# Shaping a nanobody against L-rhamnose mutarotase

A lone glutamate sits in a loop of bacterial L-rhamnose mutarotase, the only acidic residue in a largely helical site rich in glutamine and lysine. Here a nanobody directed at that site is varied step by step. Every structure and outcome is a model's prediction, and none has been checked in the laboratory.

Target: MQRFMLMLDLKNESKLIQTYENYHQNIPAEIAESIRASGIESMEIYRFENRLVMEIVAHDHFDFEEKSKLDASNEKVQAWEQLMSQFQQVIPGTPEGVKWVLTKQIFKL

Starting nanobody: EVQLVESGGGVVQPGRSLRLSCAASGFTFSYNIMHWVRQAPGKGLEWIGNILAEDITHYNPSLKSLVTISRDDSTNTLYLQMNSLRAEDTAIYYCAKDAGRKWPWRGIDNIDYWGKGTLVTVSS

Backbone model:
């Protein structure tokens, strides 16, 4: 099992934040199926202010580059990503073409 | 292919109201931020406002009391309602599609497709 922590911001307006959270109360089945099919076993998203933290637990064969290819060819995923992009805001320093930035583990007890 | 076709322009008297329409095709309309932008004769582009999913709107502060943006996702149509029109509101009005990129999300910097525009002339 691999574990990843990623970060992204929301546009800092309360109505946009609330709407984003509402969309995640019951995500489309096709999106959940696509996430599982990519080798992700669990995905949790946490918020503080406008900052999001996403934890992914994935199988050992999981690869972000392969997930990106699967997503690019999936019309339902592309539509969902377009919808989500209305509420999202990249964190300053995020590389070009990246939305969810991968974090560096600096400590494990 | 993305297409945006504005309509409803014309000559109106000062103090009157006018509703512009924009027929959209070639993309998933309901999942995209849409904008209205205008250009008065001899002037630069002026952002009017946008509309997001769930009918969330943002307006240029100088225009917010005069305009209302709405959308009908069932007909892929964007609307601009303008009230209490003044001579200075004479302009070409453009429907525009946001690229869906991150920042800035207000203003014209993130627009990837424009309509041809519709002329509104406010004349006594």
């Amino acid at each position: 099992m691999q574990r990843f922590m990623l970060m992204l911001d929301l546009k800092n307006e309360s109505k946009l934040i609330q709407t984003y959270e509402n969309y995640h109360q019951n995500i489309p089945a096709e999106i959940a199926e696509s996430i599982r099919a990519s080798g992700i076993e669990s995905m949790e998203i946490y918020r503080f202010e406008n900052r999001l933290v996403m934890e992914i637990v994935a199988h050992d064969h999981f690869d972000f580059e392969e997930k990106s290819k699967l997503d690019a060819s999936n019309e339902k995923v592309q539509a969902w990503e377009q919808l989500m992009s209305q509420f999202q805001q990249v964190i300053p320093g995020t590389p070009e073409g990246v939305k969810w930035v991968l974090t560096k583990q600096i400590f494990k007890l | 292919e993305v297409q945006l076709v504005e309509s409803g322009g014309g000559v109106v008297q000062p103090g009157r109201s006018l509703r512009l329409s924009c027929a959209a095709s070639g993309f998933t309309f309901s999942y995209n931020i849409m904008h209205w932008v205008r250009q008065a004769p001899g002037k630069g582009l002026e952002w009017i406002g946008n509309i997001l999913a769930e009918d969330i709107t943002h307006y240029n502060p100088s225009l917010k009391s005069l305009v209302t943006i709405s959308r009908d996702d069932s007909t892929n149509t964007l609307y601009l309602q303008m009230n209490s029109l003044r001579a200075e509101d004479t302009a070409i009005y453009y429907c525009a599609k946001d690229a869906g990129r991150k920042w800035p999300w207000r203003g014209i910097d993130n627009i990837d497709y424009w309509g041809k525009g519709t002329l509104v002339t406010v004349s006594s």

Numbering runs sequentially along each chain, not by an antibody scheme. Changes are always to the nanobody, and each step starts from, and is compared with, the best design so far.

## Step 1: W105S

W105 in CDR3 rests against the target's K11, E13 and L16. What happens when it shrinks to serine?

Result: Predicted binding is reduced, and no reliable pose emerges. In this version of the loop, the broad ring probably supplies useful packing.

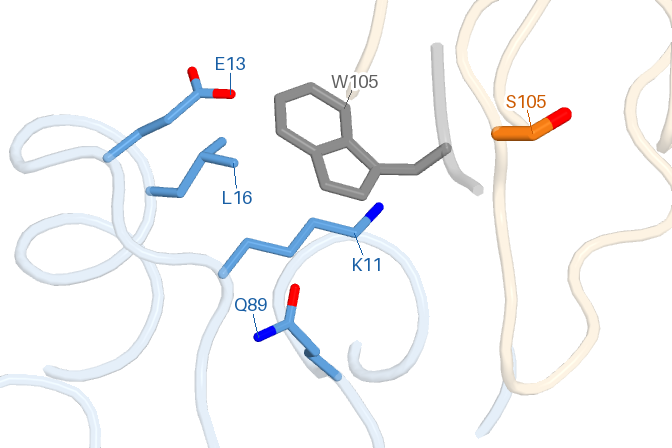
W105S near target K11, E13, L16 and Q89, with the old side chain gray, the new one orange and target residues blue. Each close-up shows one of several predicted models, with close polar atoms joined by dashes; the text counts only contacts that most of the models share.

## Step 2: L52R and G100R

L52 in CDR2 leans on target L16, while G100 in CDR3 grazes target S85. How does arginine fare at both positions?

Result: The variant is a far poorer predicted binder, with no dependable placement. Charge beside a leucine may be costly, but either change could be responsible.

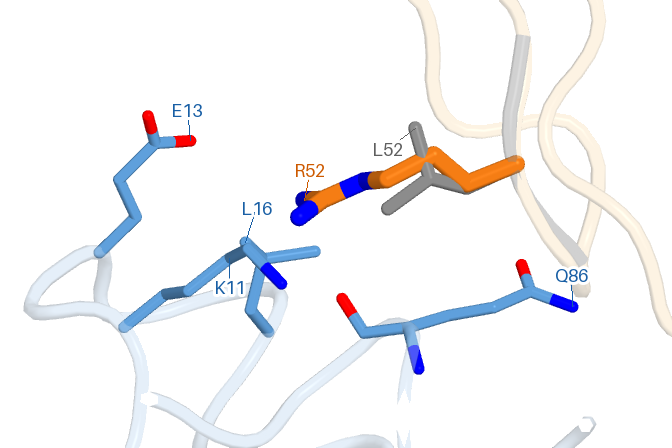
L52R overlaid on the earlier pose, near target K11, E13, L16 and Q86.

## Step 3: H58N

H58 in CDR2 lies against target E13 and hydrogen-bonds to it. Can asparagine do that job?

Result: The change is predicted to destabilize the complex, leaving its geometry uncertain. Asparagine can donate a hydrogen bond, but may lack the ring's reach and packing surface.

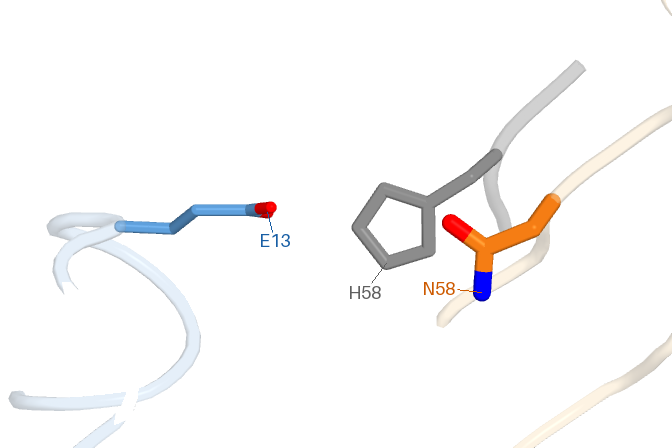
H58N beside target E13.

## Step 4: I56T

I56 in CDR2 also touches target L16. What does the smaller, more polar threonine do here?

Result: Predicted binding is sharply reduced, and the nanobody cannot be placed with confidence. Threonine keeps the branching, so the loss of nonpolar surface is the likelier cause.

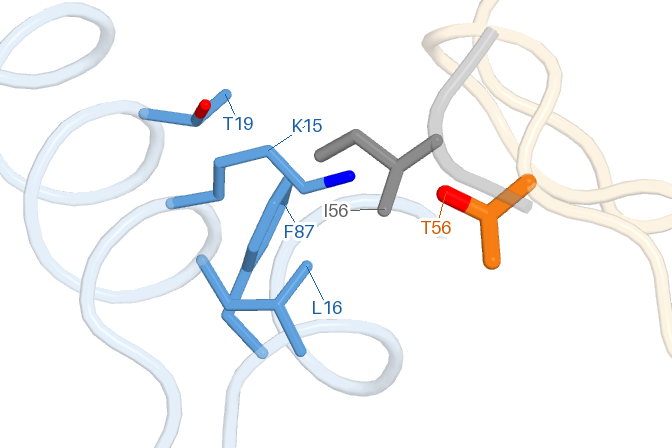
I56T among target K15, L16, T19 and F87.

## Step 5: A53Q

The backbone of A53 in CDR2 hydrogen-bonds to target Q86. How does a glutamine side chain affect things?

Result: This is a much poorer predicted binder, without a clear pose. A backbone bond needs close approach, which a longer side chain may obstruct.

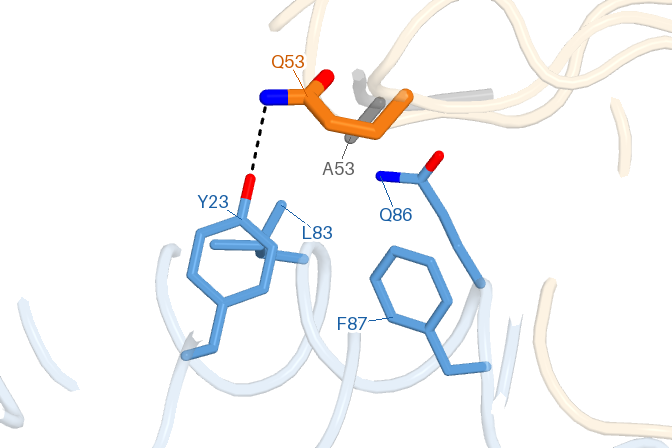
A53Q near target Y23, L83, Q86 and F87.

## Step 6: Y31Q and A53I

Y31 in CDR1 covers target A79, Q82 and L83 and, like the nanobody's A53, bonds to target Q86 through its backbone. What if they become glutamine and isoleucine?

Result: The pair is predicted to destabilize the complex greatly, and new contacts cannot be trusted. Lost aromatic packing and crowding at 53 are both plausible.

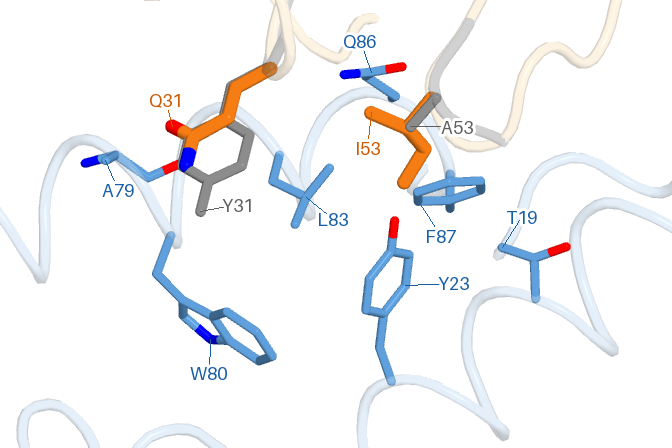
Y31Q and A53I overlaid on the earlier pose, with target residues including Y23, A79, L83 and Q86.

## Step 7: S30R and L52V

S30 in CDR1 only brushes target Q86, and the nanobody's L52 meets target L16. What follows from arginine at 30 and valine at 52?

Result: Predicted binding is greatly reduced, with no convincing arrangement of the chains. Valine may be too short to reach L16, though the arginine's effect cannot be separated.

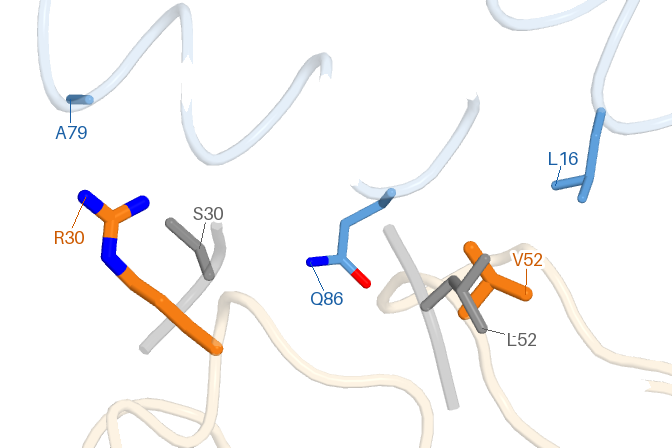
S30R and L52V with target L16, A79 and Q86.

## Step 8: Y31R and A53L

Y31 lies along the target helix bearing A79 and L83, and A53 bonds to Q86 on that helix. Do arginine and leucine suit these places?

Result: They give a far poorer predicted binder whose pose is unresolved. Extra bulk at 53 again accompanies a loss, but removing the tyrosine ring may matter too.

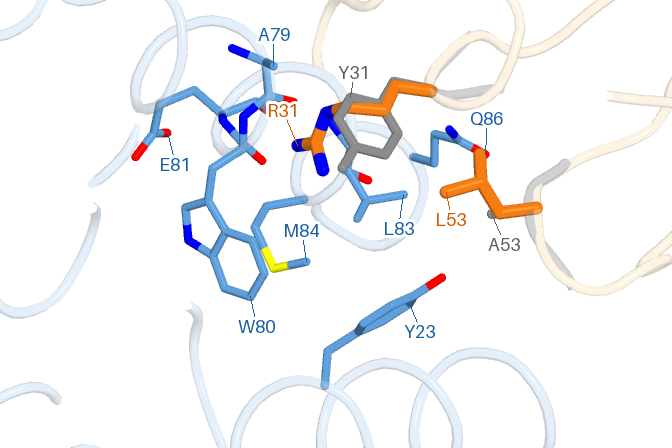
Y31R and A53L overlaid on the earlier pose, with target residues including Y23, A79, L83 and Q86.

## Step 9: L52K

What happens when L52, the nanobody's partner for target L16, becomes lysine with nothing else altered?

Result: Strong destabilization is predicted, and no trustworthy pose remains. This isolates position 52 and suggests that its nonpolar contact tolerates charge badly. The starting nanobody is still the best design so far.

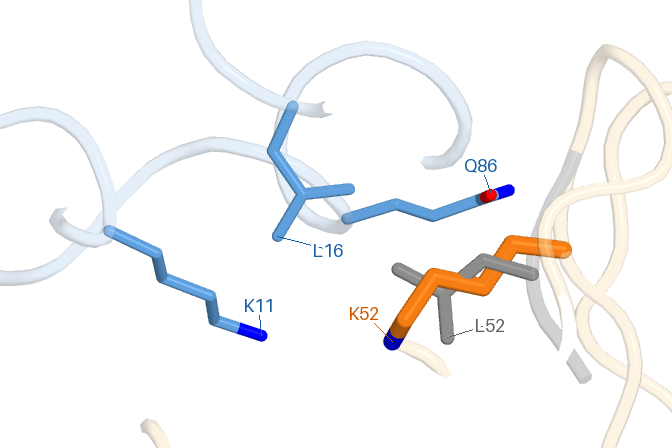
L52K near target K11, L16 and Q86.

## Step 10: K102G and R106K

In CDR3, K102 skims target K11 and E96, and R106 forms a salt bridge with target E13. How do glycine at 102 and lysine at 106 compare?

Result: Predicted binding is improved, and both changes are carried forward. K106 keeps the salt bridge, while G102 lightly touches target K11 and Q88. Glycine may ease repulsion from K11 or let the loop bend, though this step cannot divide the credit.

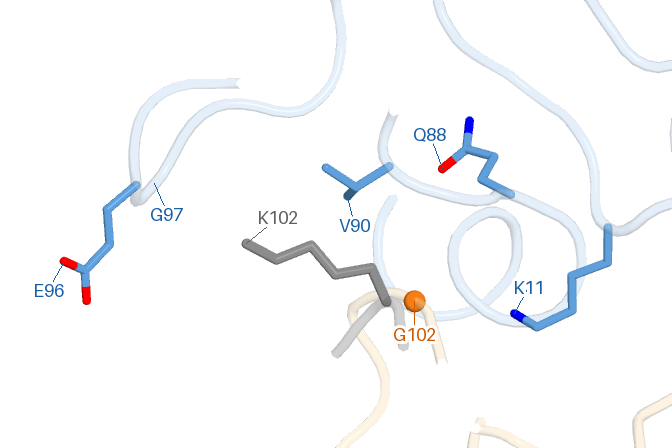
K102G near target K11, Q88, V90, E96 and G97.

## Step 11: W105S

W105 still rests on target K11, E13 and L16. What does serine do in the altered loop?

Result: This time it makes a better predicted binder and is kept. S105 hardly reaches K11, but the nanobody's G102 gains a backbone-to-backbone hydrogen bond with target V90, and its W103 settles against V90. With the step 10 changes present, removing the ring apparently lets CDR3 reseat itself.

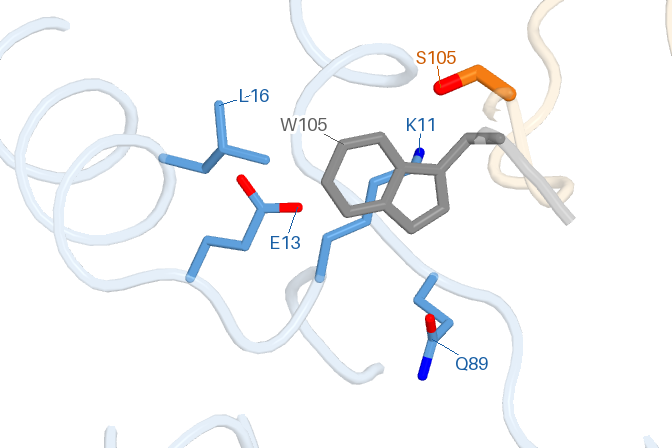
W105S with target K11, E13, L16 and Q89.

## Step 12: W103R

W103 in CDR3 now sits against target V90. What comes of exchanging it for arginine?

Result: The change is predicted to stabilize the complex and joins the best design so far. The packing on V90 gives way to a hydrogen bond from the R103 backbone to target K11. The gain may reflect loop shape, since no contact shows a role for the charge.

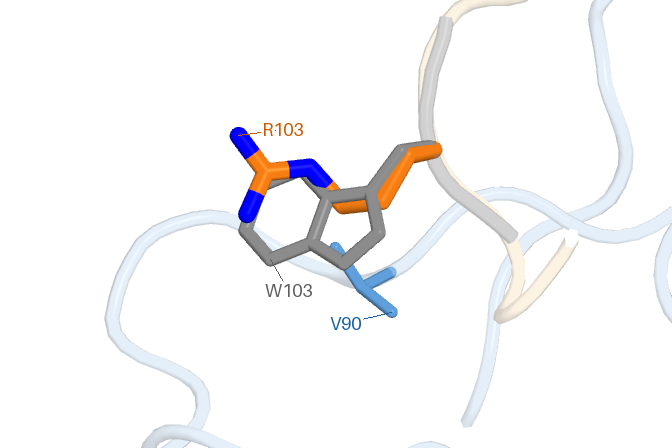
W103R beside target V90.

## Step 13: K106R

K106 in CDR3 pairs with target E13. Does returning to arginine matter?

Result: Predicted binding is essentially unchanged, so lysine stays. Arginine makes the same salt bridge, suggesting that either cation serves and that K102G probably drove the gain in step 10.

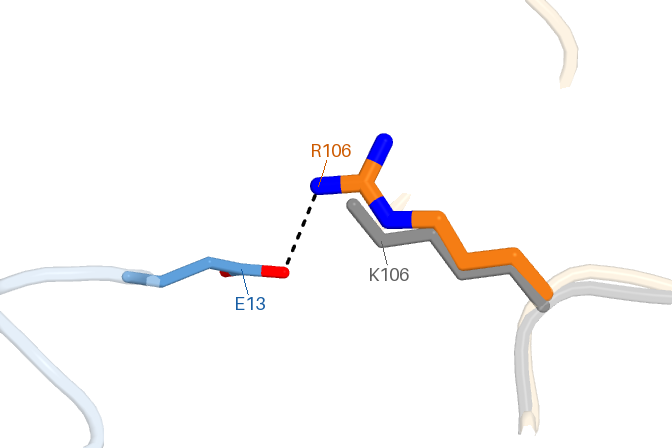
K106R beside target E13.

## Step 14: S105Y

S105 in CDR3 makes only glancing contact with target K11. What does a tyrosine bring?

Result: The variant is a poorer predicted binder. Y105 lies against target K11 and L16 and hydrogen-bonds to E13, but the nanobody's R103 loses its backbone bond to K11. The ring seems to win local contacts at the expense of the loop's overall fit.

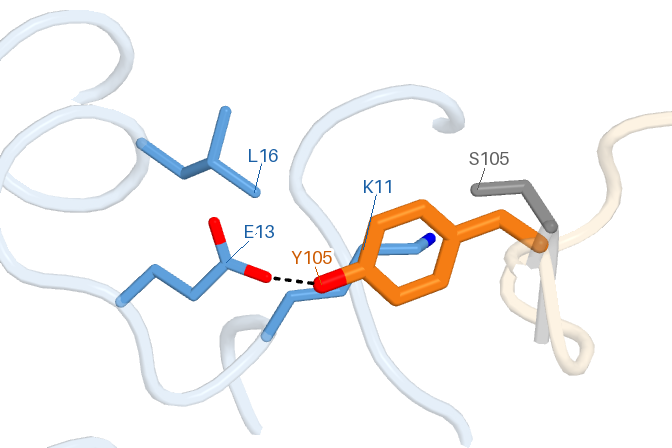
S105Y among target K11, E13 and L16.

## Step 15: S105K

And if the same serine, at the fringe of target K11, becomes lysine?

Result: Predicted binding is steeply reduced. K105 finds no lasting partner, and neighboring K106 loses its salt bridge with target E13. Another positive charge in an already basic loop may push it out of position.

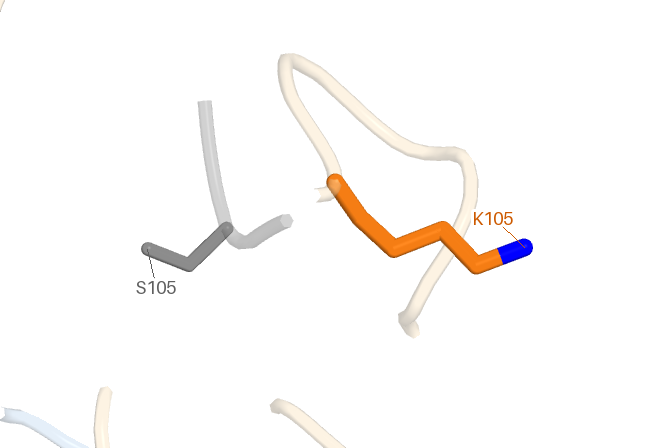
S105K with the old binder overlaid on the new pose and no target residue close enough to draw.

## Step 16: E54F and G102Y

E54 in CDR2 touches and hydrogen-bonds to target Y23, while G102 in CDR3 pairs backbones with target V90. How do aromatic residues fare in their place?

Result: Together they are predicted to destabilize the complex severely, leaving no credible pose. Phenylalanine's side chain cannot keep the bond to Y23, and tyrosine may hinder the approach to V90. Either could explain the loss.

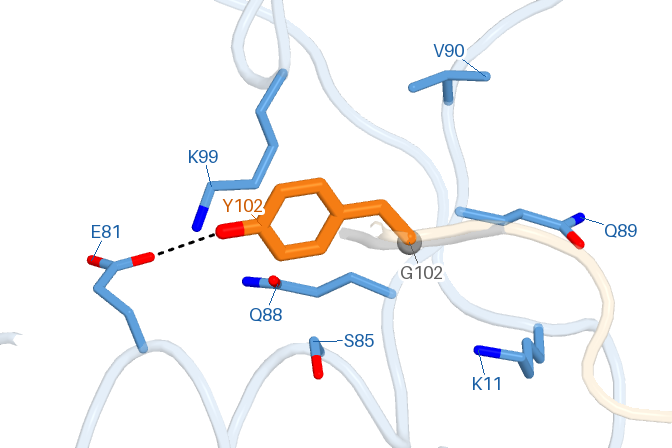
G102Y with target residues including K11, S85, Q88 and V90.

## Step 17: A99H

A99 in CDR3 just grazes target Q82. What is the effect of the larger histidine?

Result: Predicted binding is reduced. H99 still only grazes Q82, although the nanobody's G100 gains a backbone hydrogen bond to target S85. These contacts do not explain the decline.

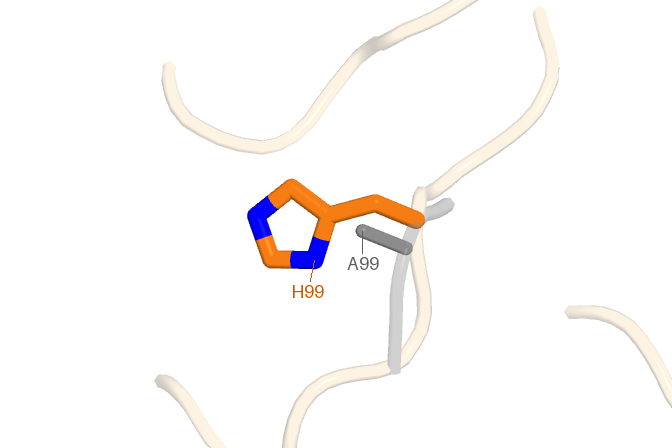
A99H, with no target residue near enough to be shown.

## Step 18: G100N

G100 in CDR3 lightly touches target Q82 and S85. What does asparagine do there?

Result: Predicted binding stays about the same, and glycine is retained. N100 hydrogen-bonds to the backbone of Q82 and, through its own backbone, to S85, while the nanobody's Y31 gains packing against Q82. The cost of stripping water from these polar groups may cancel the benefit.

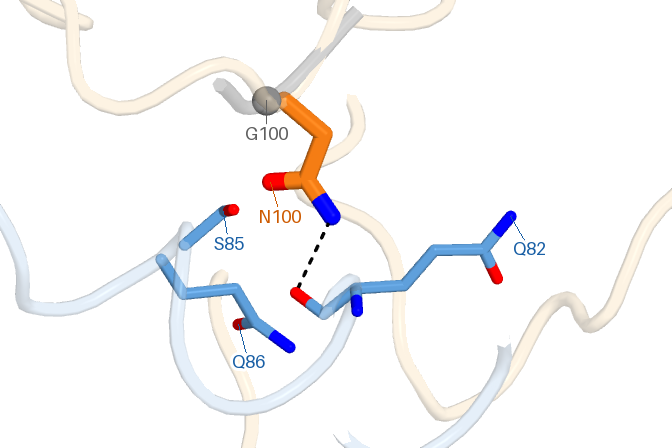
G100N near target Q82, S85 and Q86.

## What does this target want from a binder?

The best design overall comes from step 12 and carries K102G, W103R, W105S and R106K. It is a far better predicted binder than the start, with an interface modelled at moderate confidence.

Final nanobody: EVQLVESGGGVVQPGRSLRLSCAASGFTFSYNIMHWVRQAPGKGLEWIGNILAEDITHYNPSLKSLVTISRDDSTNTLYLQMNSLRAEDTAIYYCAKDAGRGRPSKGIDNIDYWGKGTLVTVSS

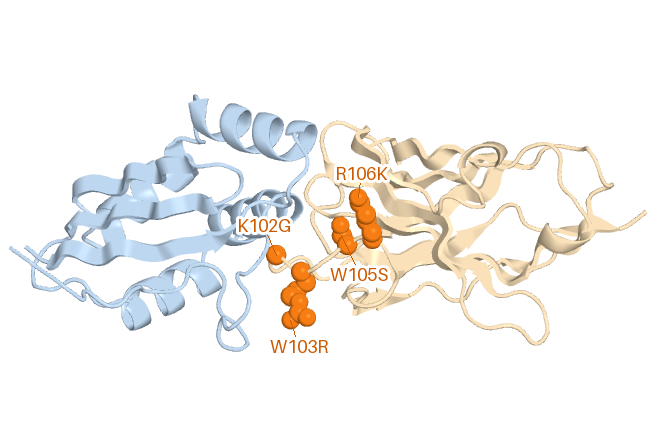
The final complex, with the target pale blue, the nanobody pale orange and side chains that differ from the start as orange spheres.

The predictions favor nonpolar L52 and I56 against target L16, and a small residue at 53, whose backbone bonds to target Q86. Target E13 is served by H58 and by lysine or arginine at 106. The nanobody's Y31, N32 and I33 line the target helix from A79 to Q86, and its E54 bonds to target Y23, though none of these was changed alone.

In CDR3, they favor a loop that binds through its backbone: R101 to target S85, G102 to target V90 and R103 to target K11. Glycine at 102 appears to suit this arrangement, and serine at 105 helps only in the altered loop. They disfavor charge at 52, bulk at 53, a smaller polar residue at 56, asparagine at 58, histidine at 99 and, once the loop has reseated, a large or positive side chain at 105. Added contacts alone do not ensure better predicted binding.